The target is an acyl-CoA thioesterase from Actinomycetospora: MSDDDYVHWQDVTTRWNDDDIYGHLNNVVHHDIMDSVVNRWMIEHGCLDPHHGDTVGLVKQVHCEYRAQAGFPDVVSVGLRVGELGRTSVRFELGMRRGDGELFFEGTFTQAFVDRASEETVPIEGERRAALETLLVSPS

The starting binder is a nanobody, numbered sequentially along its chain: EVQLVESGGGLVQAGESLRLSCAASGSISGIRTMGWYRQPPGKQREGVAAIYSGGVTVYAESVKGRFAISKANAKNTVYLQMNSLRPEDTAVYYCKVDILLIDYWGQGTQVTVSS

Computed backbone of the complex, before any changes:
Amino acid sequence: MSDDDYVHWQDVTTRWNDDDIYGHLNNVVHHDIMDSVVNRWMIEHGCLDPHHGDTVGLVKQVHCEYRAQAGFPDVVSVGLRVGELGRTSVRFELGMRRGDGELFFEGTFTQAFVDRASEETVPIEGERRAALETLLVSPS
Amino acid sequence: EVQLVESGGGLVQAGESLRLSCAASGSISGIRTMGWYRQPPGKQREGVAAIYSGGVTVYAESVKGRFAISKANAKNTVYLQMNSLRPEDTAVYYCKVDILLIDYWGQGTQVTVSS
């Protein structure tokens, strides 16, 4: 599989002595990285406003494939794309590459957007939709 | 103005069970994830289990099949049922709650498992 199918890449490095994101190779860490990368991208691109927005993400499904080991002192490159963009939900797809270029992890992170107060689904429209479309590998 | 109240730690013998609780209160609209980390003596903090607001759960490999995470949404409380405890599970256990992409941490509760 070609890893150039991912649209956006972020490097994830450790700067904290208490953070086990890179060194411990457990499932909680992989999920934390996926969630952080997705939400950081969304905030930076106007898809989410954690301080003033009434819309929150609801994680519906997570799927993970652990292909190989990675850990300290690896630098992890995280690729991000959108595999499916629906009316109210998005399937993010992530791959994690270690320093030798090998993809050691791939996962999907399916999220619906909902109103925080009512928990009813909110359609993905406007600037939010336009931003997510920049990550879409299979445009309409 | 987020408050996390942890309970349920203590001293037990190997093979016994404990149940940890963490109740969140205050400015808690928008909880995304609740979970548990632990710090064994002289070691780095490590993830134990997490549960997303939609019910998806994640476990560290070392605790799969022995620990179960659950939540009570009406109480904004996360639980960790710890069965078949081993001396290597000895650690300070910390609740972590992600509210609007900000992590809040509890003060920790000690779990000690004697052989």

All structures and binding outcomes here are computed predictions, with no experimental measurements behind them.

Design 1. What does p.Thr33Ile, in CDR1, do to the starting binder?

Result: The modelled interaction gets stronger. Thr33 has no stable contact, while isoleucine just grazes target Asp35. Extra nonpolar bulk may help, though so light a touch explains little. This design becomes the current lead.

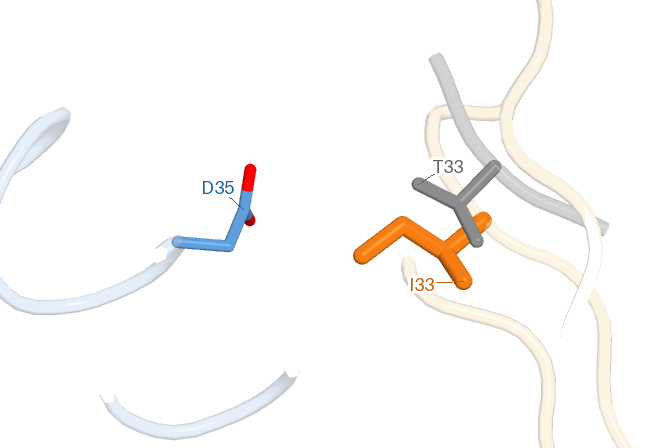
p.Thr33Ile beside target Asp35, with the old side chain gray, the new one orange and target residues blue. In every panel, a dashed line is a polar contact in that particular model; some don't hold up in repeat predictions, and the text doesn't count them.

Design 2. How does the current lead respond to p.Gly54Ala in CDR2?

Result: Predicted affinity is far lower. Gly54 brushes target Leu58, but with alanine the binder cannot be placed reliably. The loop may need glycine's small size or backbone freedom.

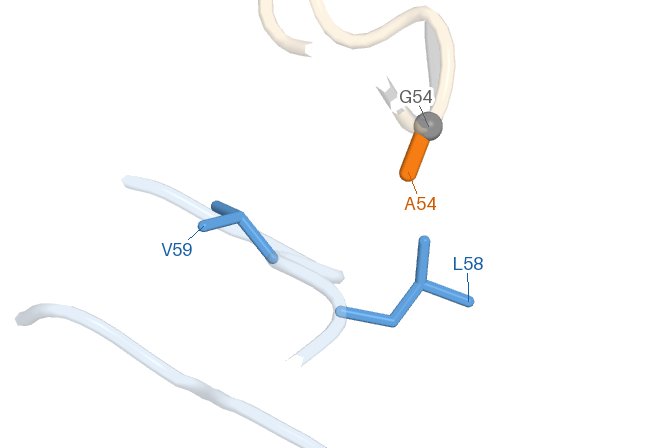
p.Gly54Ala laid onto the earlier pose, with target Leu58 and Val59.

Design 3. What follows from p.Arg32His/p.Val58Ile, in CDR1 and CDR2?

Result: This is a better predicted binder. Arg32's salt bridge to target Asp35 gives way to histidine hydrogen bonds with target Asp35, Asn39 and Gln111, plus packing that reaches target Gly57. Ile58 keeps valine's contacts with target Val28 and His31 and adds Asn27. Binder Ile33 and Tyr52 also gain contacts with target His31, while binder Leu101 leaves target Asn39. This design cannot separate the two mutations, and both enter the current lead.

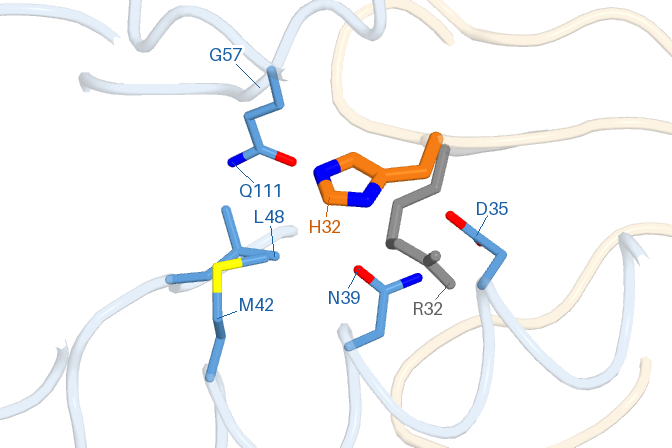
p.Arg32His, with the old binder laid onto the new pose, near target Asp35, Asn39, Gly57 and Gln111.

Design 4. How does p.Tyr52Phe/p.Leu100Phe, in CDR2 and CDR3, fare?

Result: The design is expected to be a much weaker binder, and no dependable complex emerges. In the current lead, Tyr52 hydrogen-bonds to target His31 and rests against target Val59 and Val62, while Leu100 meets target Ile43, Pro50 and His51. The lost hydroxyl, the bulkier ring at 100, or both could be responsible.

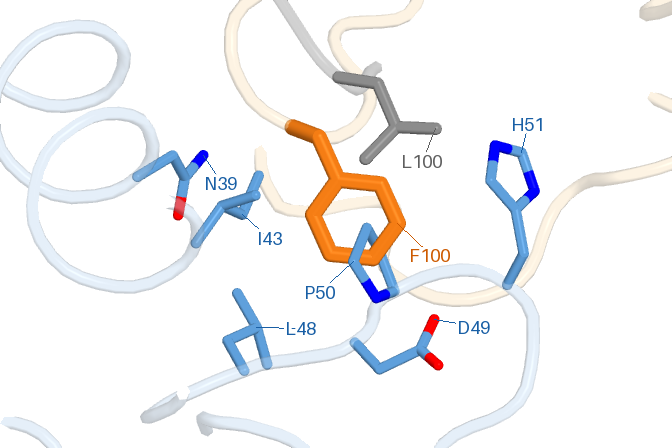
p.Leu100Phe laid onto the earlier pose, near target Ile43, Pro50 and His51.

Design 5. What happens with p.Ile33Lys in CDR1?

Result: The modelled interaction gets far weaker. Ile33 lies against target His31 and Asp35, whereas the lysine variant finds no convincing placement. Despite the nearby acid, this spot seems to suit compact nonpolar packing better than a long, charged side chain.

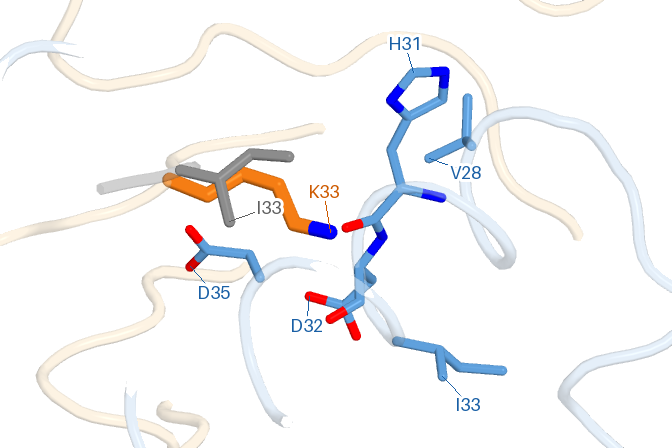
p.Ile33Lys laid onto the earlier pose, near target His31, Asp32 and Asp35.

Design 6. What is the effect of p.Ile31Val in CDR1?

Result: Predicted affinity is higher. Neither side chain touches the target consistently, and binder Ile99 even loses its contact with target His51, so the contacts do not explain the gain. Val31 is carried into the current lead.

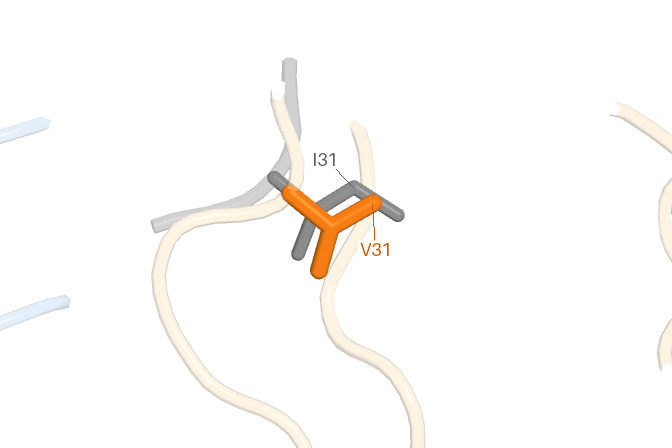
p.Ile31Val, with no target residue close enough to draw.

Design 7. How does p.His32Leu in CDR1 compare with the current lead?

Result: It is a poorer predicted binder. His32 hydrogen-bonds to target Asp35, Asn39 and Gln111 and now also nestles against target Gly57, Val59 and Phe109. Leucine, which has no polar side-chain atoms, holds no lasting contact. Hydrophobic bulk alone appears insufficient in this partly polar site.

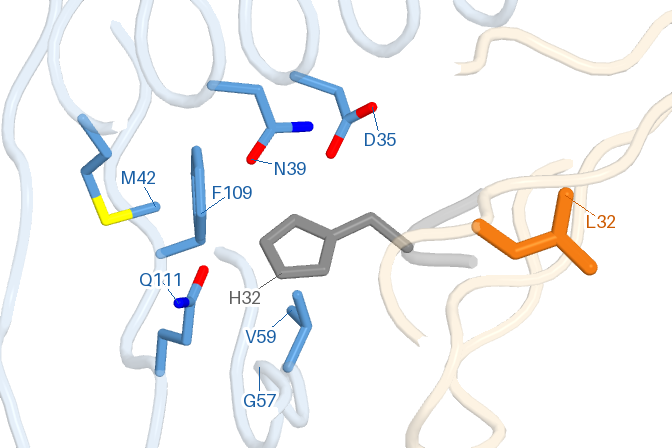
p.His32Leu among target Asp35, Asn39, Gly57, Val59, Phe109 and Gln111.

Design 8. What does p.Gly54Asn do in CDR2?

Result: Predicted affinity drops sharply, and the binding mode becomes uncertain. In the current lead, Gly54 forms a backbone-to-backbone hydrogen bond with Val59 on a target strand. Since alanine also fares badly, a side chain here probably obstructs that close approach or distorts the loop.

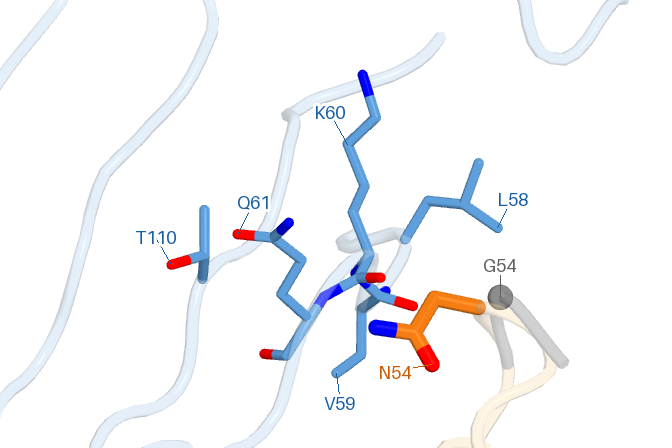
p.Gly54Asn laid onto the earlier pose, beside target Leu58, Val59, Lys60 and Gln61.

Design 9. What comes of p.His32Arg, which restores the starting CDR1 residue?

Result: The modelled interaction gets much weaker. Arginine recovers the salt bridge to target Asp35 but gives up histidine's wider network. Binder Ile33 and Tyr52 lose hold of target His31, and new contacts from binder Tyr37 to target Asp32 and binder Leu101 to target Pro50 do not compensate. A compact polar ring seems to fit better than a long cation, suggesting that histidine contributes to design 3's gain.

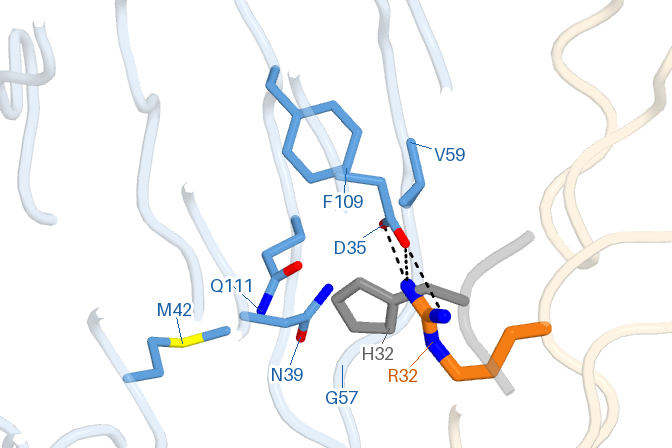
p.His32Arg among target Asp35, Asn39, Gly57 and Gln111.

Design 10. How does p.Tyr52Glu in CDR2 turn out?

Result: It is a far poorer predicted binder, with no trustworthy placement. Tyr52 offers a hydrogen bond to target His31 and a ring against target His31, Val59 and Val62. Glutamate removes that ring and would bring charge to a largely nonpolar patch, which probably explains the loss.

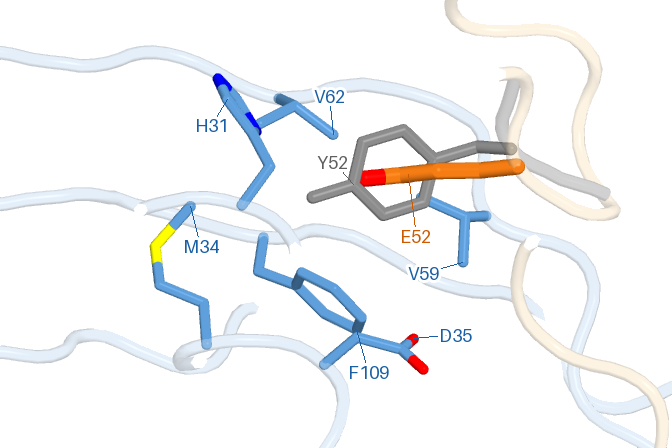
p.Tyr52Glu laid onto the earlier pose, near target His31, Val59, Val62 and Phe109.

Design 11. What about p.His32Leu/p.Tyr59Asn, in CDR1 and CDR2?

Result: Predicted affinity is lower. Leu32 touches target Asn39 and Gly57 but lacks histidine's hydrogen bonds. Asn59 keeps tyrosine's bond to target Asn27, which runs through the binder's backbone. The decline resembles that of design 7, so leucine may account for it.

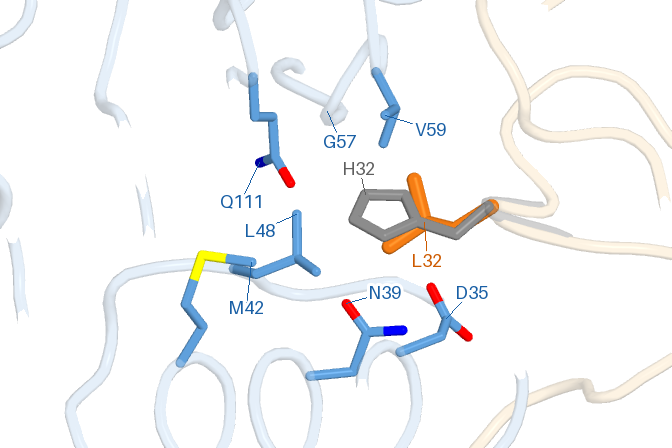
p.His32Leu near target Asp35, Asn39, Gly57 and Gln111.

Design 12. What does p.Asp98Tyr/p.Leu100Met do in CDR3?

Result: The design is expected to be a stronger binder. Asp98 hydrogen-bonds to target Ser36 but sits near the like charges of target Asp32 and Asp35. Tyrosine presumably relieves that repulsion, and it lies against target Ser36 and Asn39. Flexible Met100 keeps leucine's contacts with target Pro50 and His51 and also reaches Ile43. Binder Ile99 gains packing against that same Pro50 and His51, and binder Ser29 hydrogen-bonds to target Arg116. Both mutations join the current lead.

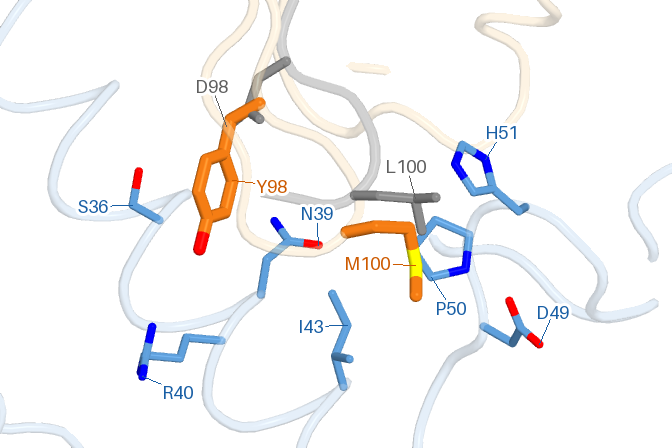
p.Asp98Tyr/p.Leu100Met near target Ser36, Asn39, Ile43, Pro50 and His51.

Design 13. What is the effect of p.Ile28Ala in CDR1?

Result: The modelled interaction gets weaker. Neither residue makes a persistent target contact, although binder Ile99 loses target Pro50. Ile28 may support the binder's loops from within, but the contacts do not establish this.

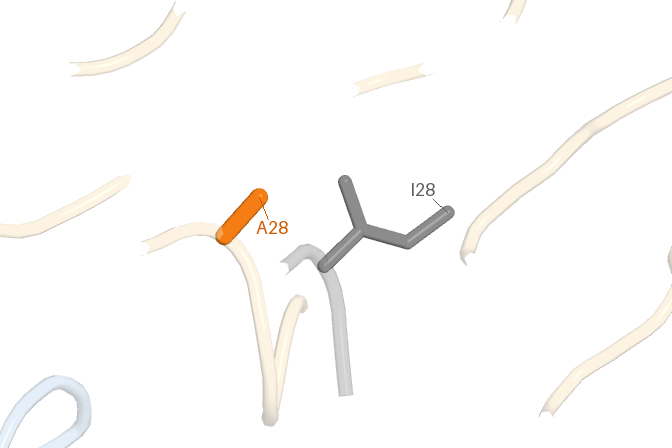
p.Ile28Ala, with no target residue close enough to draw.

Design 14. How does p.Ile28Ala/p.Tyr98Asp, in CDR1 and CDR3, compare with the current lead?

Result: Predicted affinity is much lower. Ala28 again stays off the target. Asp98 trades tyrosine's packing for a hydrogen bond to target Ser36 and renewed proximity to target Asp32 and Asp35. Binder His32 also loses target Val59, Phe109 and Gln111. The drop exceeds that of p.Ile28Ala alone, supporting the inference that negative charge is unwelcome at 98.

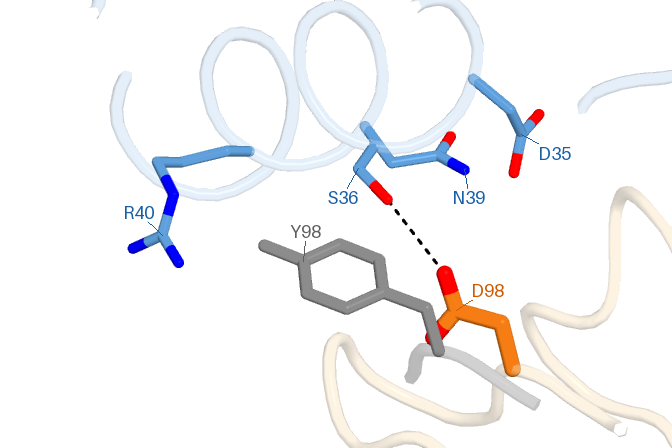
p.Tyr98Asp near target Asp35, Ser36, Asn39 and Arg40.

Design 15. What follows from p.Ile28Ala/p.Met100Leu, in CDR1 and CDR3?

Result: This is a much poorer predicted binder. Ala28 makes no stable contact, and Leu100 keeps target Pro50 and His51 but loses Ile43. Binder Ile99 parts from target Pro50 and His51, and binder His32 from target Phe109, although binder Tyr52 gains a bond to the backbone of target His31. The loss is again larger than with p.Ile28Ala alone, suggesting that methionine's reach and flexibility matter.

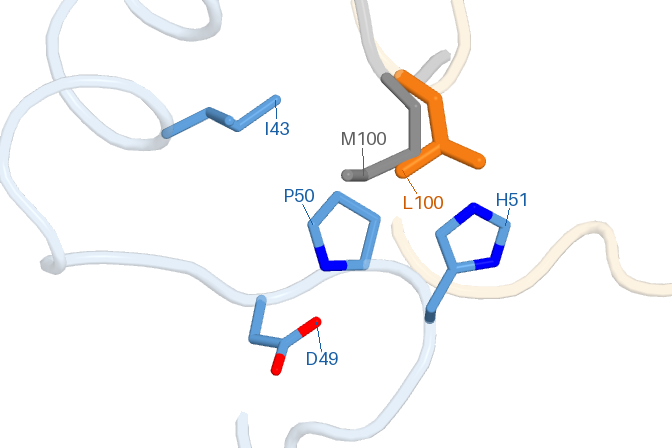
p.Met100Leu beside target Ile43, Asp49, Pro50 and His51.

The best overall is design 12, carrying p.Ile31Val/p.Arg32His/p.Thr33Ile/p.Val58Ile/p.Asp98Tyr/p.Leu100Met. It has a confidently modelled interface and is a far better predicted binder than the starting nanobody.

Its sequence is: EVQLVESGGGLVQAGESLRLSCAASGSISGVHIMGWYRQPPGKQREGVAAIYSGGVTIYAESVKGRFAISKANAKNTVYLQMNSLRPEDTAVYYCKVYIMLIDYWGQGTQVTVSS

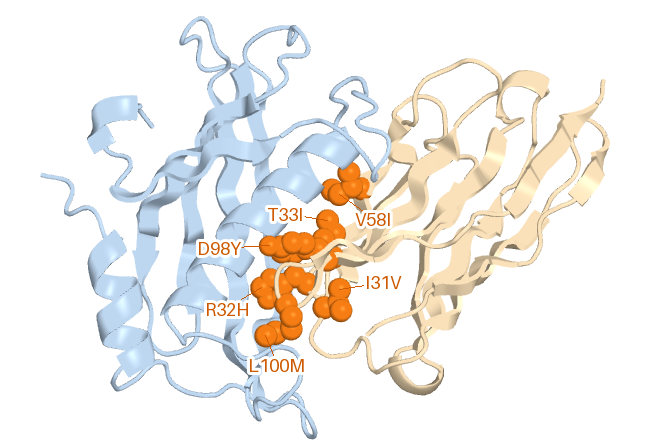
The final complex, with the target pale blue, the binder pale orange and side chains that differ from the start as orange spheres.

Against this target, the predictions favor histidine at binder position 32, bonding to target Asp35, Asn39 and Gln111, with nonpolar Ile33 beside it on the helix. In CDR2 they favor Tyr52, whose ring and hydroxyl serve the patch around target His31 and Val59, and glycine at 54, where backbone meets backbone. Binder Ile58 covers target Asn27, Val28 and His31, though its own contribution is never isolated.

In CDR3 they favor uncharged Tyr98 over target Ser36 and Asn39, and flexible, nonpolar Met100 against target Ile43, Pro50 and His51. Binder Lys96 pairs with target Asp32, and framework Tyr37 and Trp105 rest on target Trp16, but these positions go untested. Away from direct contact, binder Ile28 and Val31 are preferred for reasons the contacts leave open.

The predictions disfavor acidic residues at binder positions 52 and 98, arginine or leucine at 32, lysine at 33, and alanine or asparagine at 54. Even beside the target's aspartates, a close fit appears to count for more than added positive charge.